Biochemist: A cysteine sits at the end of a helix on this target, a Fur family transcriptional regulator from Burkholderiales, with leucines and arginines nearby. We start from a 70-residue minibinder.

The target sequence: MRRTLATRAVLGLFLANPQGTLSHAQALASLTARGLDINRVTLYRLLDRLAACGVLQRHADDGARTWRYGLADTGEGTAPRFECDACHRQFRLTEASAPTQAVASDLFRTLAGLGHQGLRVDVSIHGTCASCVPGADAGGEPLP

The starting binder: MSRLEKALRKAKKKLEKAARKMKSPELAELFMRIFSAMWNTMQSQPSDEEEDDLAEILEAFLDIAAEPAS

Backbone model:
Amino acid sequence: MRRTLATRAVLGLFLANPQGTLSHAQALASLTARGLDINRVTLYRLLDRLAACGVLQRHADDGARTWRYGLADTGEGTAPRFECDACHRQFRLTEASAPTQAVASDLFRTLAGLGHQGLRVDVSIHGTCASCVPGADAGGEPLP
Amino acid sequence: MSRLEKALRKAKKKLEKAARKMKSPELAELFMRIFSAMWNTMQSQPSDEEEDDLAEILEAFLDIAAEPAS
């Protein structure tokens, strides 16, 4: 399989759910269901290569037994991920990116001073998104 | 000016011209994430090999963005 064809197929997986994550097994199963015959080793290396380039973001699952991959953060880098408790949509809070970046920069400087490199921070927030709050001023929250 | 920077400028121009053909907000979101990741990598002084890898990834994305839905 040509490298660009496999890379296109993997990028297509993340296009189908741009805010979600996939494990190795889920990515392989999804490609197989789309008719792509790619071996496990080739796929895992491609996922790792895409993460090393910064296109994907890799993190350990809670069980610490597998990696999960998702699209990397935007140029805001540290914009918090928001999950709405009402509609369950997930999205990045770009307006909170600057405050989050300021805090992250202090942490990164301290850790870089200790010799750590390639630092990234991920912030997750849960709450009620503005579209699920009744259309009054931002201070009104009659439901949650 | 680096190879990757030239490639990014060219890709941005092509995607801006094709923006009307991008009927999928998912494609626009993927572009923004890829472009942002490449920009962050450029700020970290990538090696020549890292630049070559990013150029290949961008080429794959441009192929996706140019494909008609079917």

How do they meet?

Structural biologist: Every structure and outcome here is computed from models of the complex, and none is measured. Binder helices 2 and 3 cover the site. The binder's L54 and I57 rest on that cysteine, C53, while its L30, I34 and I64 meet a greasy patch formed by target L11, L15, V55 and L71. Acidic binder residues pair with target R3, R8 and R49.

Biochemist: What happens with E29T/A60Y/E67W?

Structural biologist: It is predicted to bind more weakly, and has no reliable pose. In the starting binder, E29 has no steady partner, A60 sits against target T7 and R8, and E67 forms a salt bridge with R8. Tyrosine may crowd that spot and tryptophan gives up the charge pair, but neither is tested alone.

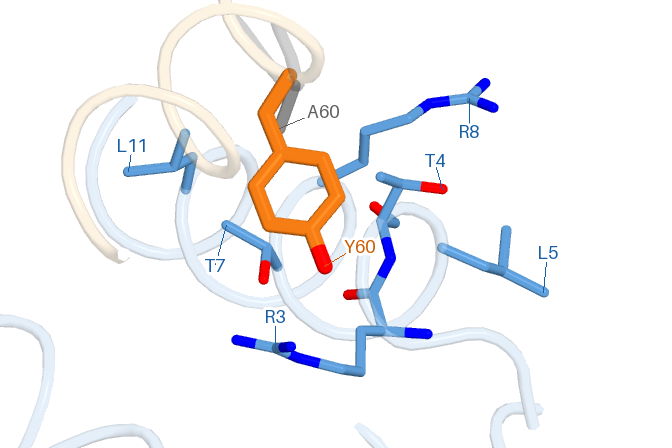
A60Y laid onto the earlier pose near target T4, T7, R8 and L11, with the old side chain gray, the new one orange and target residues blue. Here and below, any dashes link polar atoms that lie close in one sampled model; the discussion ignores those that don't recur across predictions.

Biochemist: And I34W/L54K/D63E, across both helices?

Structural biologist: Computed binding goes down, again without a trustworthy pose. Before the change, binder I34 contacts target V55, L54 contacts C53 and D63 contacts R8. A bulky ring and a charge in place of two aliphatic side chains could each disturb the fit.

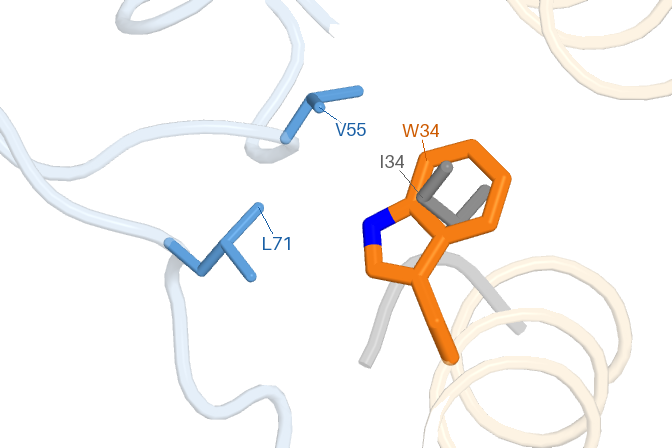
I34W with target V55 and L71.

Biochemist: What about S36H alone, in helix 2?

Structural biologist: That is a predicted gain, and it becomes the running best. Serine and histidine both only graze target T74, so the contacts don't explain it.

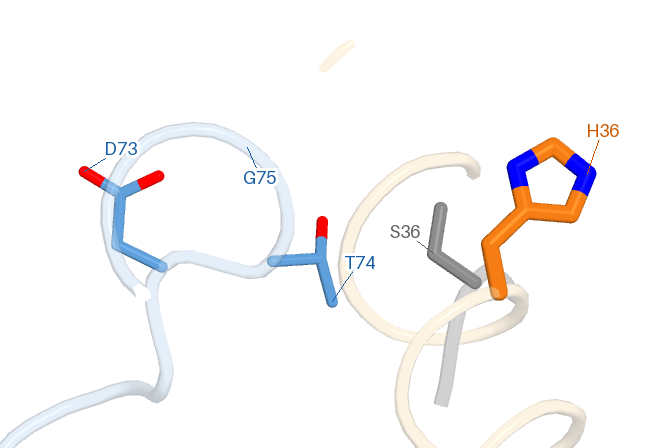
S36H with target D73, T74 and G75.

Biochemist: From there, H36R/I64F/E67R?

Structural biologist: Computed binding falls sharply, and the binder's placement is uncertain. Its H36 only brushes target T74, but I64 lies against R8, L11 and L15, and E67 pairs with R8. An arginine at 67 would swap attraction for repulsion, a plausible cause among the three.

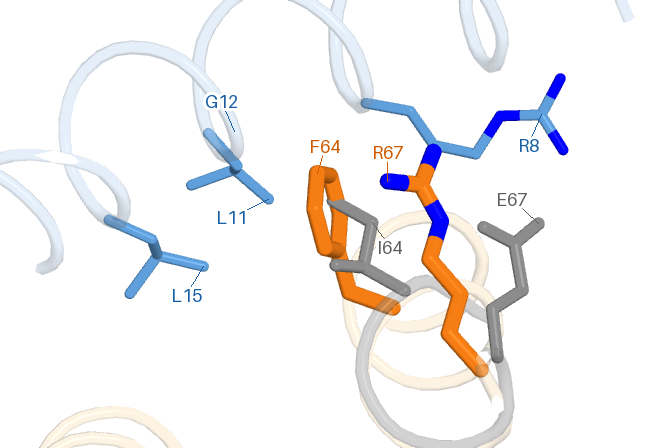
I64F and E67R with target R8, L11, G12 and L15.

Biochemist: How does K21R/A37N/T41V fare?

Structural biologist: This mutant is predicted to bind more tightly and takes over as the running best. Where binder A37 leaned on target T74, N37 lies against G54 and hydrogen-bonds to its backbone, and binder R33 picks up T74. V41 gives up threonine's hydrogen bond to the C53 backbone but stays against that residue. Position 21, in helix 1, has no steady contact either way. An amide suits exposed loop backbone and valine suits a fairly nonpolar cysteine, though the credit can't be divided.

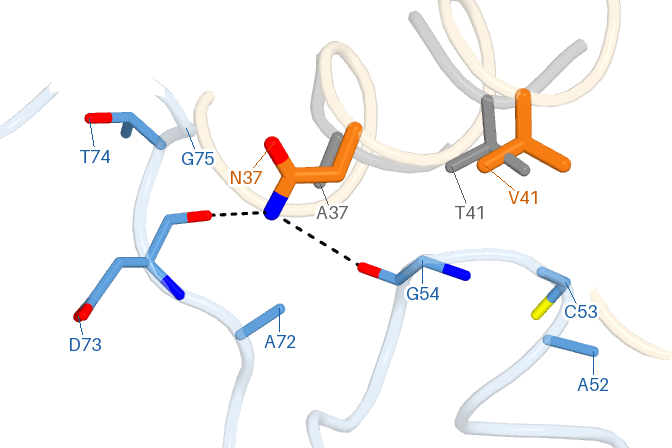
A37N and T41V with target C53, G54, D73 and T74.

Biochemist: Next, L30Y/V41H/D53E?

Structural biologist: A large predicted loss, with no dependable pose. In the running best, L30 nestles among target L15, P18 and L71, V41 covers C53, and binder D53 bridges to R3 and R49. Glutamate keeps the charge, so I suspect the larger, more polar rings at the two nonpolar contacts.

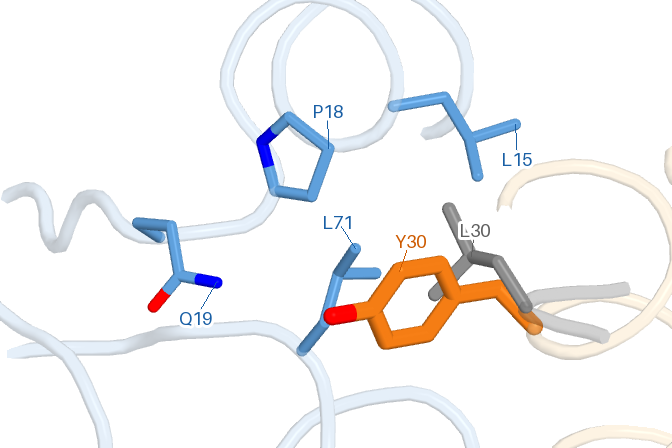
L30Y laid onto the earlier pose near target L15, P18, Q19 and L71.

Biochemist: And P68A, at the end of helix 3?

Structural biologist: Computed binding goes up, so the replacement is carried forward. Neither residue holds a contact with the target. Alanine may let the helix finish more regularly just beyond binder E67, but that is only an inference.

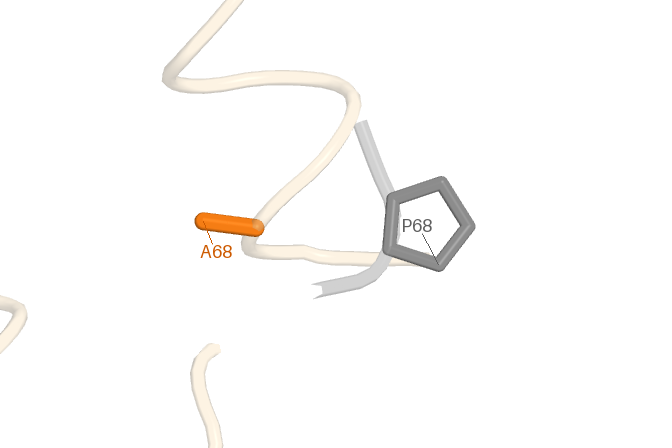
P68A, with the old binder laid onto the new pose and no target residue near enough to draw.

Biochemist: What does M38K do, in helix 2?

Structural biologist: It is predicted to bind far more weakly. Binder M38 rests on target V55, whereas the lysine merely skims G54 and the binder adopts a different pose. As a single replacement, it is good evidence for this position's importance. Both side chains are long and flexible, so the likely problem is putting a charge against a hydrophobic surface.

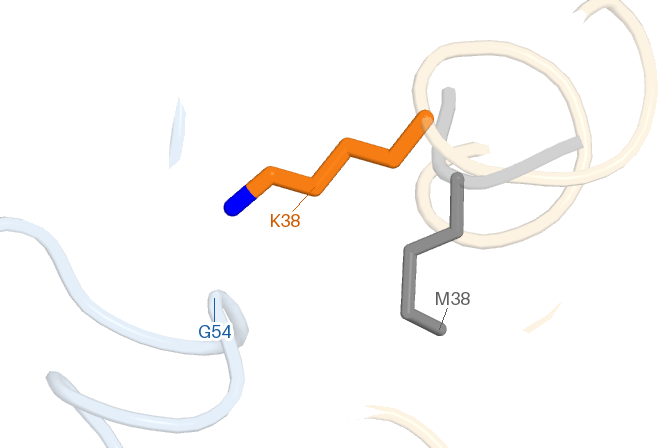
M38K near target G54, with the old binder laid onto the new pose.

Biochemist: How about N40R/Q45G/A60V?

Structural biologist: A predicted gain, making this the running best. Binder V60 keeps alanine's contacts with target T7 and R8 and adds T4. Positions 40 and 45 had no steady partners; now R40 lightly touches target T74, G75 and Q101, and G45, in a loop, grazes Q117. The binder loses N37's hydrogen bond to G54 and E56's packing against target R3. Valine may fill space that alanine leaves open, although the other replacements could contribute.

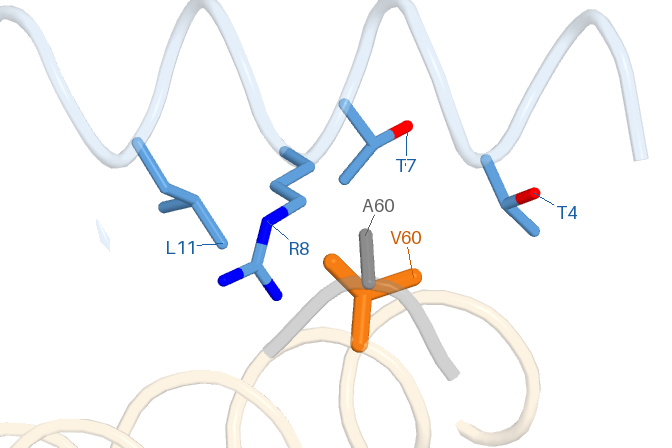
A60V with target T4, T7, R8 and L11.

Biochemist: Then Q43E/D63E/I64Y?

Structural biologist: Computed binding stays about level, and the running best stands. Binder position 43 remains out of contact, while E63 turns a glancing touch on target R8 into a salt bridge. Y64 keeps isoleucine's contacts with R8 and L11, adds G12 and L15, and hydrogen-bonds to the R8 backbone. Binder E56 also bonds to T4. Against that, L30 loses target L15, V60 loses T4, and N37 loses a hydrogen bond it makes to the D73 backbone in the running best. The changes may cancel. An aromatic ring can apparently fit at 64, so size alone is a poor explanation for the earlier I64F mutant.

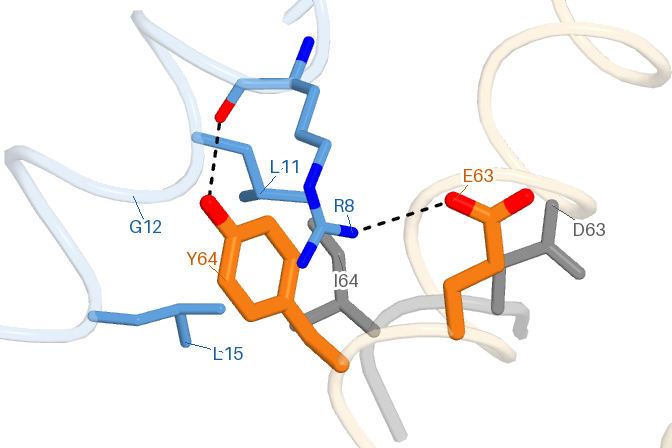
I64Y and D63E with target R8, L11, G12 and L15.

Biochemist: What comes of R33E/V41A/I57M?

Structural biologist: Computed binding drops steeply. Binder R33 lies along target D73 and T74; glutamate keeps T74 but puts a negative charge near D73. A41 still touches C53, with less side chain to offer, and M57 keeps isoleucine's contacts with L50 and C53 while adding R49. Repulsion is the most visible suspect, though looser packing around the cysteine may matter too.

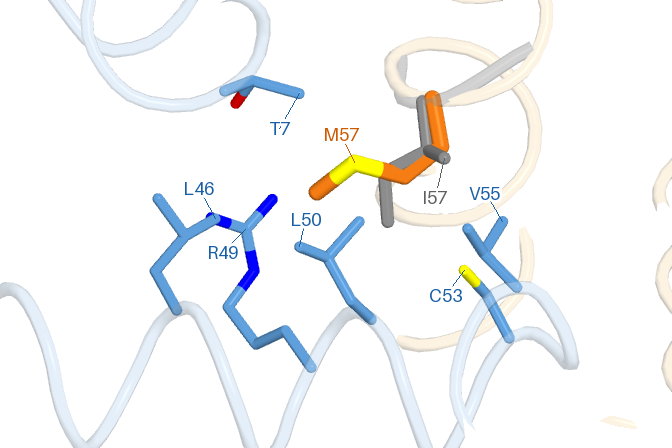
I57M with target R49, L50, C53 and V55.

Biochemist: And L30A/I34H/N37E, all in helix 2?

Structural biologist: The predicted loss is large, and no convincing pose emerges. In the running best, L30 and I34 together cover target L15, P18, V55 and L71, while N37 touches G54 and bonds to the D73 backbone. This mutant shrinks one hydrophobic side chain, makes another polar and brings an acid toward an aspartate. Any of these could hurt.

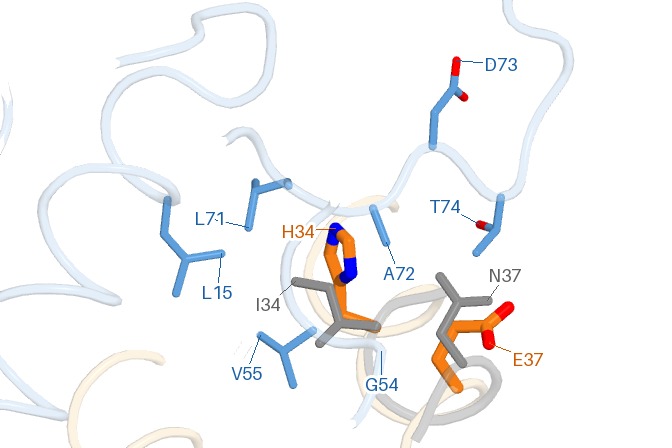
N37E and I34H with target G54, V55, L71 and D73.

Biochemist: What about D63E by itself?

Structural biologist: Predicted binding is essentially unchanged, and the replacement isn't kept. The longer acid makes a salt bridge with target R8, which aspartate hardly reaches, and binder E56 gains contact with T4. Since binder E67 already pairs with R8, another partner may add little. This also points toward I34W or L54K in the earlier mutant that combined them with D63E.

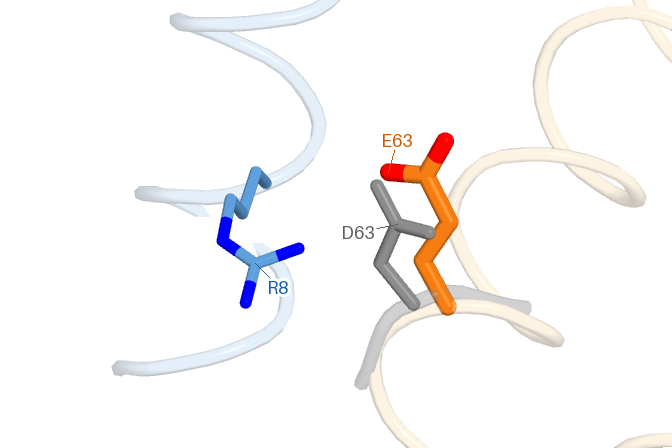
D63E with target R8.

Biochemist: How does G45Q/F61R/I64Q do?

Structural biologist: It is predicted to bind much more weakly, with no settled pose. Binder G45 and F61 only brush target Q117 and L11, respectively, while I64 sits against R8 and L11. Glutamine at 45 merely restores the starting residue. More plausibly, polar side chains at 61 and 64 strip the hydrophobic cover from target L11, and may unsettle the binder's own fold.

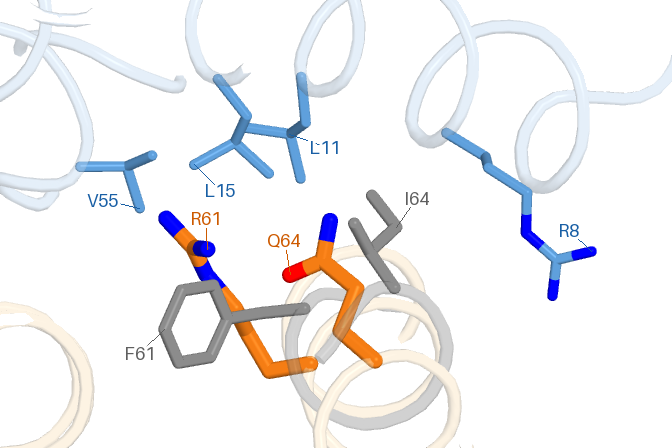
I64Q and F61R with target R8, L11, L15 and V55.

Biochemist: And F31L/L54R/E67S?

Structural biologist: Computed binding goes down, and the pose shifts. Binder L31 still meets target L15, as phenylalanine does, but R54 scarcely reaches C53, where leucine rests, and S67 offers R8 a hydrogen bond in place of a salt bridge. Binder N37 moves its hydrogen bond from D73 to G54, and R33 leaves D73. Poorer cover of the cysteine and the missing charge pair are both reasonable explanations.

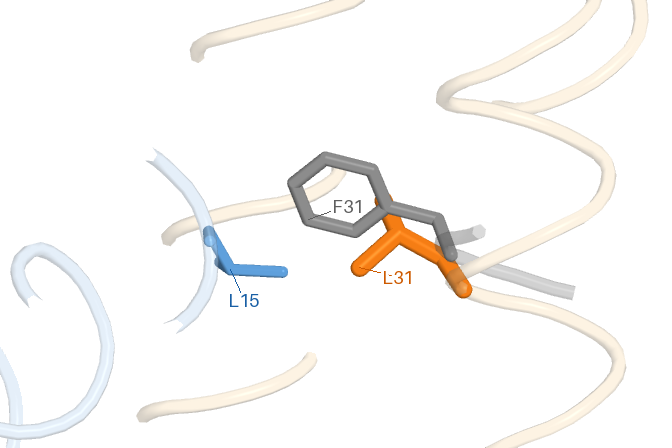
F31L with target L15.

Biochemist: What is the effect of N37K?

Structural biologist: A predicted loss. The binder's lysine still lies against target G54 and adds A72, but asparagine's hydrogen bond to the D73 backbone is gone. A positive charge near an aspartate might look attractive, yet no salt bridge appears. The short amide seems a better match for this loop.

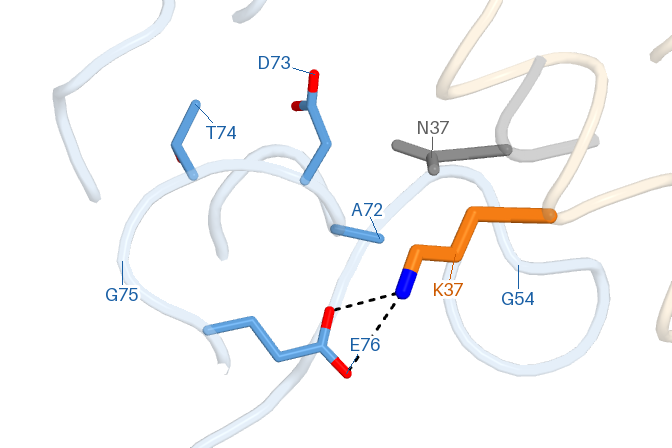
N37K with target G54, A72, D73 and T74.

Biochemist: And I34R/N37H/V60A?

Structural biologist: Computed binding goes down a long way, with a shift in pose. Binder R34 keeps target L71, touches T74 and bonds to the A72 backbone, but abandons V55. H37 bonds to the backbones of G54 and D73, while A60 loses T4. Binder R40 and E56 gain hydrogen bonds too, yet V41 and I57 both come off C53. The new polar contacts apparently can't make up for the lost nonpolar packing.

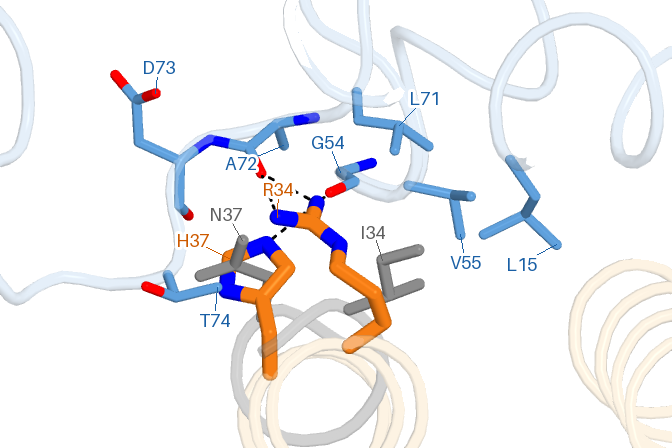
N37H and I34R with target G54, V55, L71, A72, D73 and T74.

Biochemist: So which design is best overall?

Structural biologist: The one carrying K21R/S36H/A37N/N40R/T41V/Q45G/A60V/P68A. It is predicted to bind far more tightly than the start, and its modelled interface is confident.

Its sequence: MSRLEKALRKAKKKLEKAARRMKSPELAELFMRIFHNMWRVMQSGPSDEEEDDLAEILEVFLDIAAEAAS

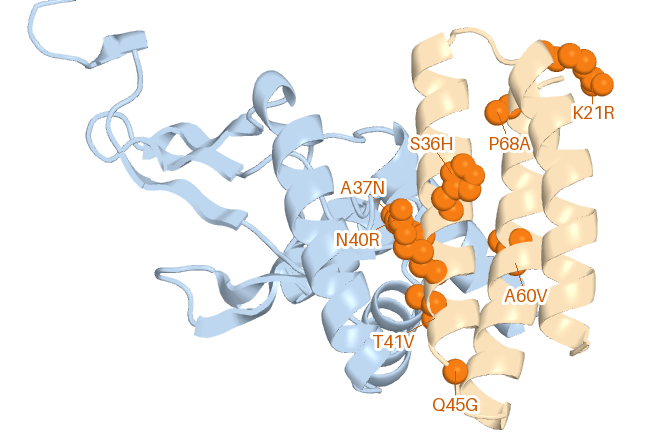
The whole final complex, with the target pale blue, the binder pale orange and side chains that differ from the start as orange spheres.

Biochemist: What does this target want from a binder?

Structural biologist: The predictions favor a continuous hydrophobic face. Binder L30, F31, I34 and M38 cover target L15, P18, V55 and L71; V41, L54 and I57 surround C53; a compact V60 fits against T4, T7 and R8; and I64 covers L11, where tyrosine also seems tolerated. At the rim, they favor binder N37 and R33 beside the target's D73 loop, acidic D53 and E56 facing R49, and E67 facing R8. H36 and A68 help in the models without clear contacts.

They disfavor charged or polar residues in the hydrophobic face, most clearly lysine at 38, as well as lysine at 37. Mutants with like charges facing target D73 or R8, or bulky rings at binder 30, 34 or 60, also fare poorly, though always with other replacements present. Above all, the predictions favor keeping the nonpolar packing over trading it for extra hydrogen bonds.